Client: My target is an ABM domain-containing protein from an unclassified Curtobacterium, possibly just one domain of it: MTELIVVVATLRPKQGSAEALSALVEQYVPVGQQDEGNLRYALHEAGEGILVMLEQWRDQQALEAHGANPAFTEFSTAAKDLLDGPLEVKVLRPRPLGDTAKGAL

The starting design is an 80-residue minibinder: EEFLEELSDEELVALLMRFVFRIARYFGLGRVLGFYLYAPDPEDGYAEAVMYLENEEGIYEIDVTLDLEDGLEVEIEKIQ

Where do they meet?

Consultant: The binder's first helix lies against the target's helical residues from Glu64 to Lys80. Its first strand pairs with a target strand, with binder Leu33, Phe35 and Leu37 making backbone hydrogen bonds to target Val91, Val89 and Leu87. All structures and binding effects here are computed, not measured.

Client: The first trial is Leu37Arg. Binder Leu37 packs against the target's Leu87, besides bonding to its backbone.

Consultant: This is predicted to impair binding, and no reliable pose emerges. A charged side chain probably suits that nonpolar patch poorly. The starting design remains the current lead.

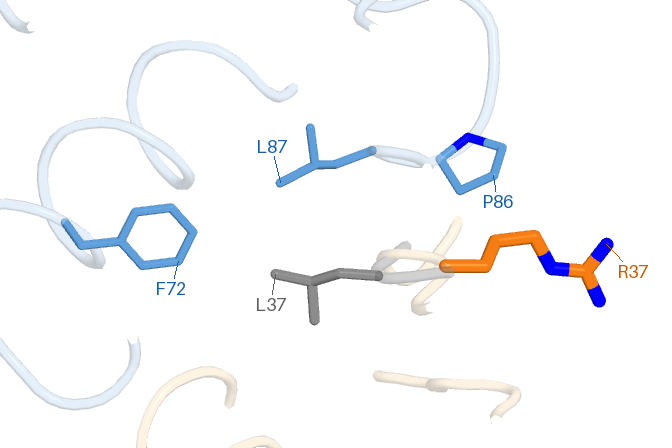
Leu37Arg overlaid on the earlier pose near target Phe72, Pro86 and Leu87, with the old side chain gray, the new one orange and target residues blue. The close-ups each come from a single predicted structure, whose polar contacts are dashed; the text goes by what most predictions agree on, which may be fewer bonds.

Client: What about Ala14Pro, in the helix? The alanine only grazes the target's Thr73.

Consultant: The modelled interface is about as good as before, so the edit is dropped. Pro14 rests on target Ala68 and Thr73, and binder Val13 and Leu37 reach target Phe72. Losses may offset this, including binder Asp9's salt bridge to target Lys80.

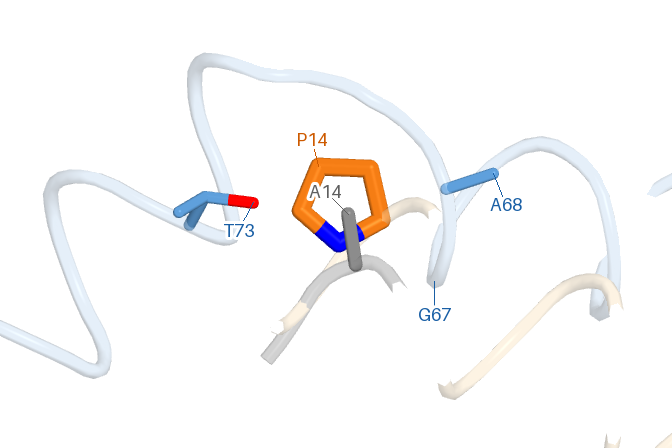
Ala14Pro with target Gly67, Ala68 and Thr73.

Client: And Ala14Leu, replacing that same lightly touching alanine?

Consultant: Predicted binding is essentially unchanged, and alanine stays. Leucine also reaches the target's Ala68 and Thr73, which suggests there is room here but little reward for filling it.

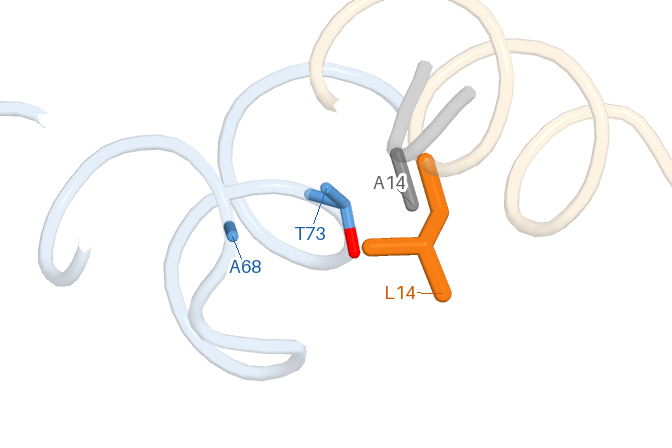
Ala14Leu with target Ala68 and Thr73.

Client: Next is Tyr36Lys, in the strand. The tyrosine lies against the target's Pro86 and Glu88.

Consultant: The modelled interface holds level, and the current lead stands. Lysine touches the same residues without forming a salt bridge to Glu88. Its long carbon chain may simply stand in for the ring.

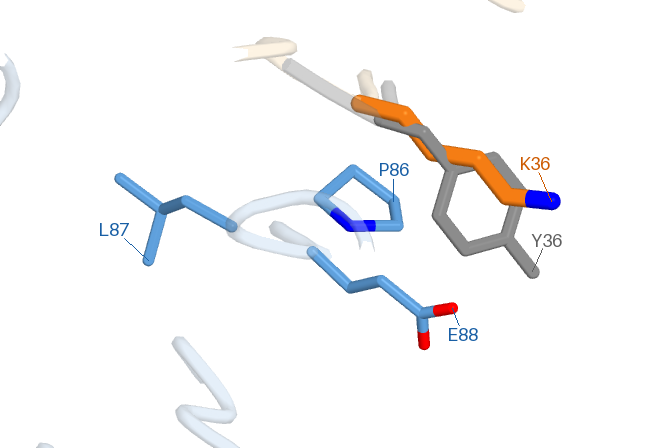
Tyr36Lys with target Pro86, Leu87 and Glu88.

Client: How about Arg31Glu together with Val32Ile? Binder Arg31 sits against the target's Arg93, positive beside positive, and Val32 just brushes the target's Val91.

Consultant: The pair is predicted to improve binding, and both edits enter the current lead. Glu31 forms a salt bridge with Arg93, Ile32 packs against Val91, and binder Leu37 meets target Phe72. Turning repulsion into attraction plausibly helps, as could the larger nonpolar side chain, but this trial cannot divide the credit.

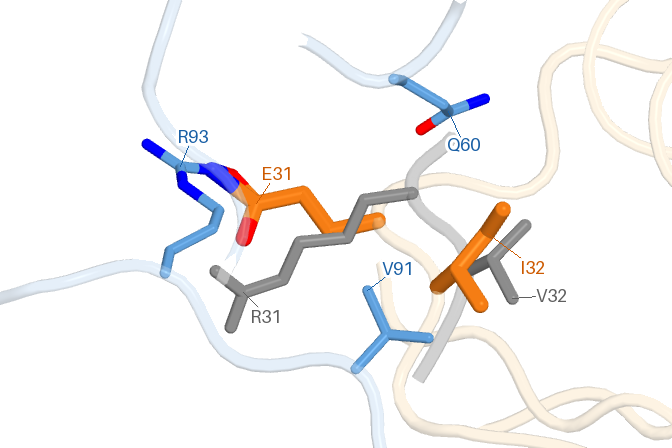
Arg31Glu and Val32Ile with target Gln60, Val91 and Arg93.

Client: Then comes Glu31Leu with Asp41Asn. Glu31 holds that salt bridge, while Asp41, in a binder loop, hardly touches the target's Lys80.

Consultant: The modelled interface deteriorates sharply, with no dependable pose, and both edits are discarded. Each removes a negative charge near a positive target residue. Leucine cannot pair with Arg93, which is a likely cause, though Asn41 may contribute.

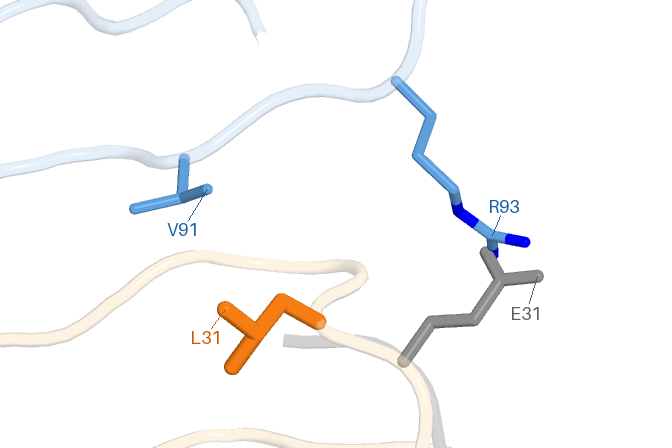
Glu31Leu with target Val91 and Arg93.

Client: What does Phe35His do? Binder Phe35 packs against the target's Val89 and shares backbone hydrogen bonding with it.

Consultant: It is predicted to impair binding severely, leaving the binder's placement uncertain, so phenylalanine stays. Histidine could make the same backbone bonds, so its smaller, more polar ring is probably a poor partner for valine.

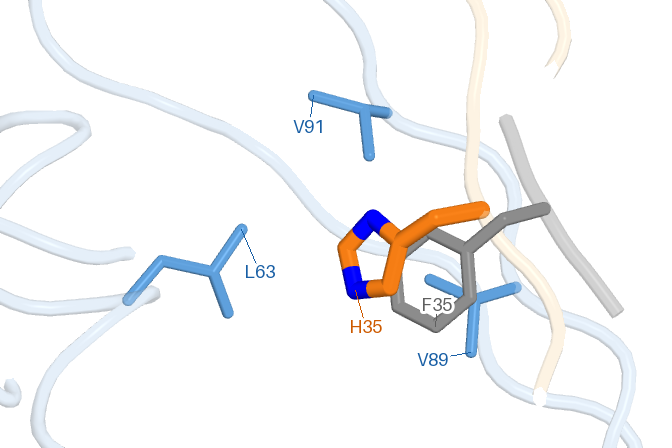
Phe35His overlaid on the earlier pose near target Leu63, Val89 and Val91.

Client: And Tyr38Phe? The tyrosine rests on the target's Pro86.

Consultant: There is no appreciable change in predicted binding, and the edit is not kept. Phenylalanine rests on Pro86 too, suggesting that the ring makes the contact and the hydroxyl adds little.

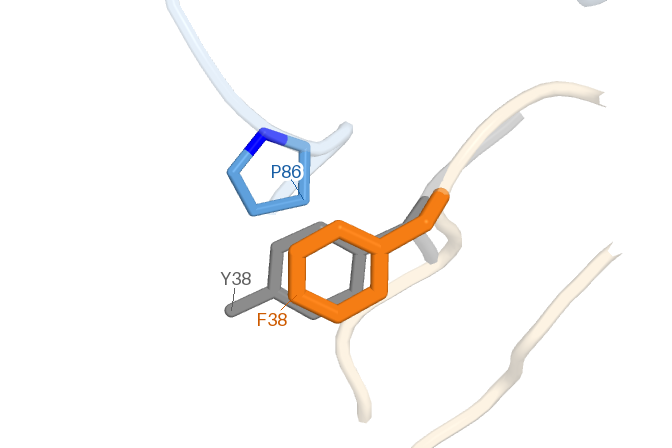
Tyr38Phe with target Pro86.

Client: In the loop after the strand, Ala39His replaces an alanine that leans on the target's Lys80.

Consultant: The modelled interface comes out about even, so the current lead is unchanged. Histidine touches target Ser76 as well as Lys80, but binder Asp9 loses target Thr77 and binder Leu37 loses target Phe72. These shifts may cancel.

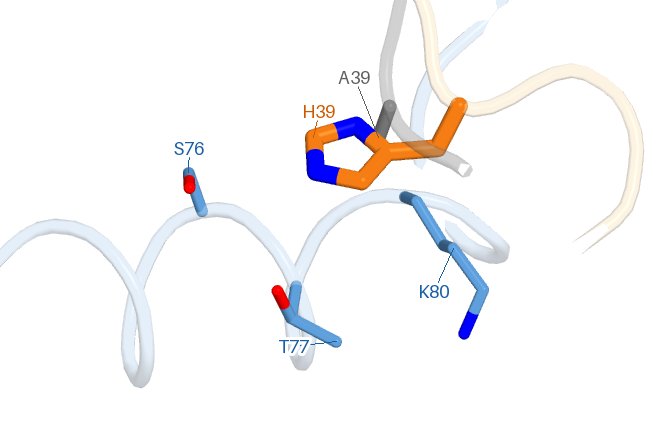
Ala39His with target Ser76, Thr77 and Lys80.

Client: What about Val13Ile, where the binder's helix meets the target's Thr73?

Consultant: Predicted binding stays much the same, and valine is retained. Isoleucine extends to target Ser76 and Thr77, while binder Asp9 loses Thr77, so it may mostly take over a neighbour's contact. Binder Glu31 also comes near the like-charged Glu3 of the target.

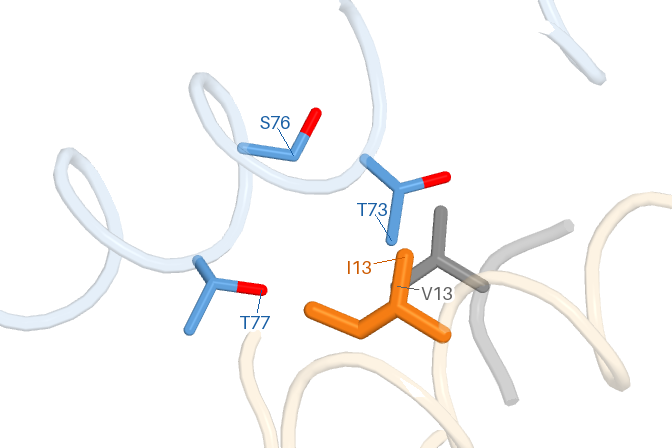
Val13Ile with target Thr73, Ser76 and Thr77.

Client: Phe35Arg also replaces the ring that lies on the target's Val89. How does it fare?

Consultant: The modelled interface deteriorates greatly, no trustworthy pose remains, and the edit is set aside. Taken with histidine, this suggests the position needs a nonpolar side chain and tolerates polarity or charge badly.

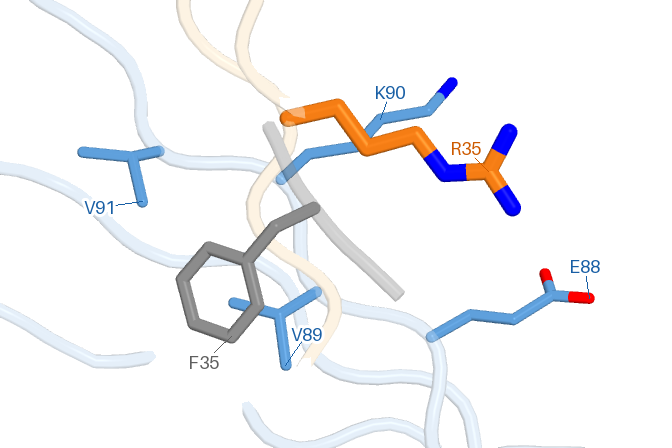
Phe35Arg with target Glu88, Val89, Lys90 and Val91.

Client: And Glu31Val alone, at the salt bridge to the target's Arg93?

Consultant: That is predicted to impair binding, and the pose becomes uncertain, so glutamate stays. With no accompanying edit, this shows that position 31 matters in the model. Lost charge pairing may be only part of it, since the original arginine holds a pose despite repulsion. A long, polar side chain seems to suit the spot better than valine or leucine.

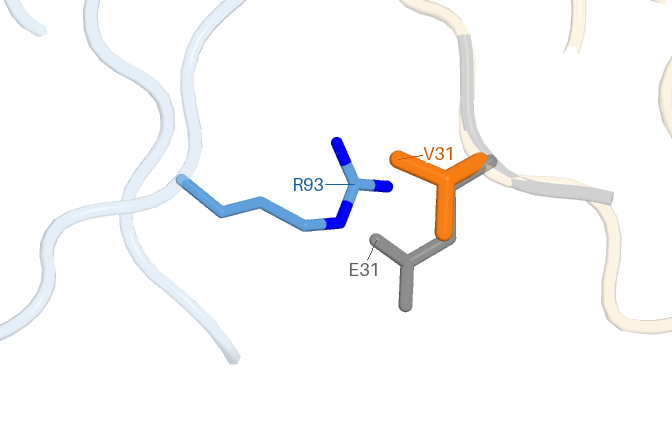
Glu31Val with target Arg93.

Client: Ala39Pro changes the loop alanine that touches the target's Lys80. What follows?

Consultant: The modelled interface improves, and this becomes the current lead. Proline packs against target Ser76 and Lys80. Histidine reaches both without benefit, so the gain more likely comes from proline's compact shape or its stiffening of the loop.

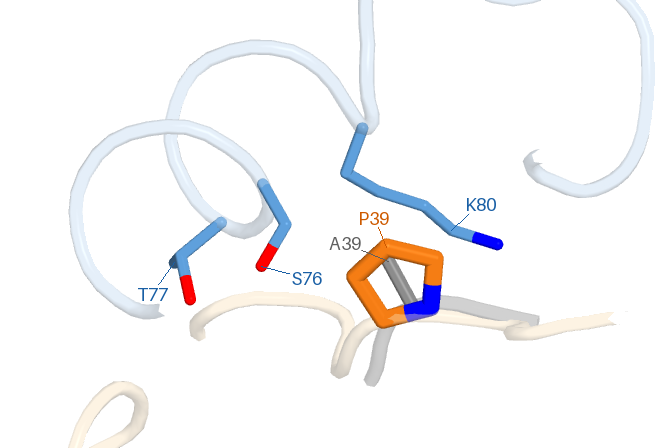
Ala39Pro with target Ser76, Thr77 and Lys80.

Client: Next door is Pro40Ala. That proline makes only glancing contact with the target's Thr77 and Lys80.

Consultant: The edit is predicted to impair binding and is not carried forward. Alanine still skims Lys80, and binder Asp9 and Pro42 gain contact with that lysine, but binder Pro39 loses target Ser76 and binder Arg18 loses target Ala68. Pro40 probably matters by holding the loop's shape.

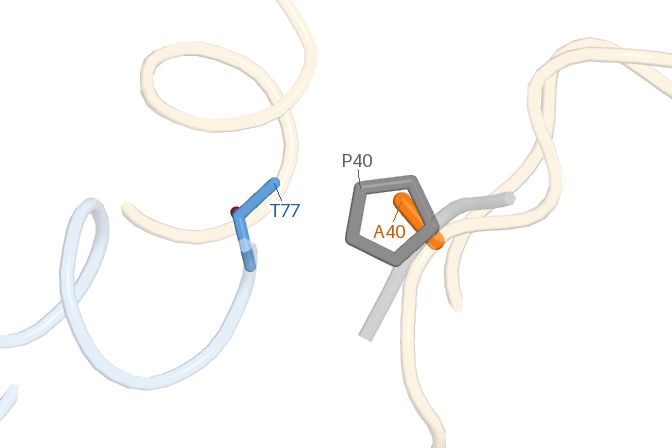
Pro40Ala with target Thr77.

Client: What of Glu10Pro, in the helix? The glutamate packs against the target's Thr73 and Glu74, with a backbone hydrogen bond to Thr73.

Consultant: This one is predicted to improve binding and joins the current lead. Proline keeps those contacts and adds target Thr77, while binder Ile32 reaches target Gln60 and binder Pro39 reaches target Leu87. Removing a negative charge beside Glu74 may help, as may a rigid ring against the threonines.

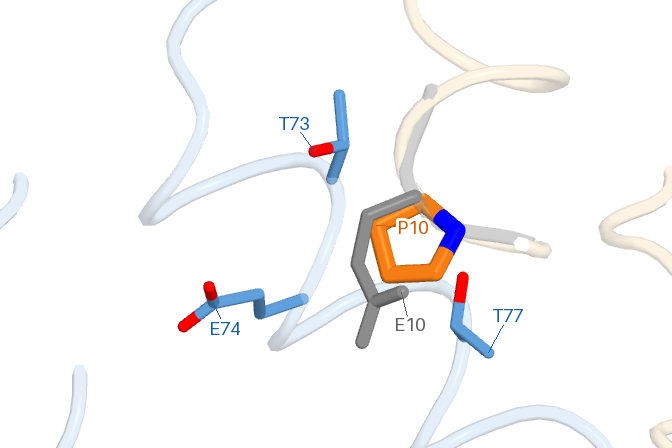
Glu10Pro with target Thr73, Glu74 and Thr77.

Client: And Tyr38Trp, at the ring resting on the target's Pro86?

Consultant: The modelled interface improves, and the edit is kept. Tryptophan still lies on Pro86, and binder Pro42 now touches target Asp81. Since phenylalanine only matches tyrosine, the broader ring may cover the proline better, though the contacts alone do not establish that.

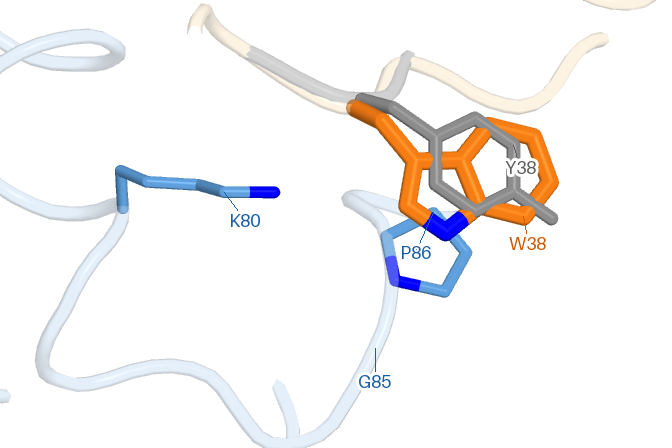
Tyr38Trp with target Lys80, Gly85 and Pro86.

Client: Which design is best overall?

Consultant: The one carrying Glu10Pro, Arg31Glu, Val32Ile, Tyr38Trp and Ala39Pro. It is predicted to bind far better than the start, with a confidently modelled interface. Its sequence is: EEFLEELSDPELVALLMRFVFRIARYFGLGEILGFYLWPPDPEDGYAEAVMYLENEEGIYEIDVTLDLEDGLEVEIEKIQ

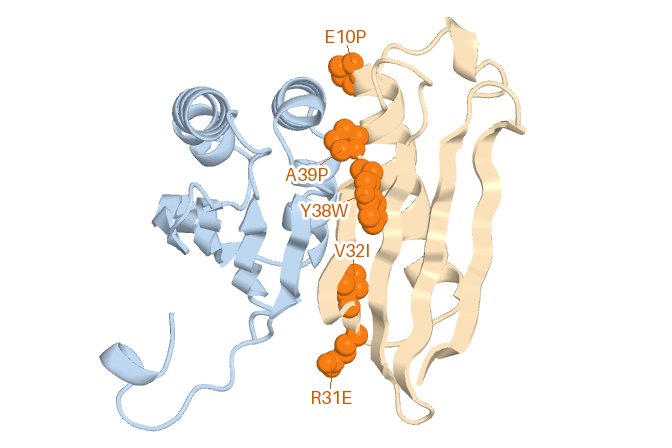
The final complex, with the target pale blue, the binder pale orange and side chains that differ from the start as orange spheres.

Client: So what does this target want from a binder?

Consultant: The predictions favor a strand that pairs with the target's backbone at Leu87, Val89 and Val91, with nonpolar side chains at binder positions 35 and 37. They favor glutamate at 31 facing target Arg93, accompanied by isoleucine at 32 on target Val91, and a broad aromatic ring at 38 over target Pro86. Prolines are preferred at 39 and 40, near target Lys80, and at 10, against target Thr73 and Thr77. Binder Met17, Phe21 and Arg25 also line the interface around target Gly67 and Glu64, but no trial tests them.

Extra bulk at binder positions 13 and 14, or lysine at 36, makes little predicted difference. The changes to avoid, by these predictions, are polar or charged side chains at 35, arginine at 37, nonpolar ones at 31, and giving up the proline at 40.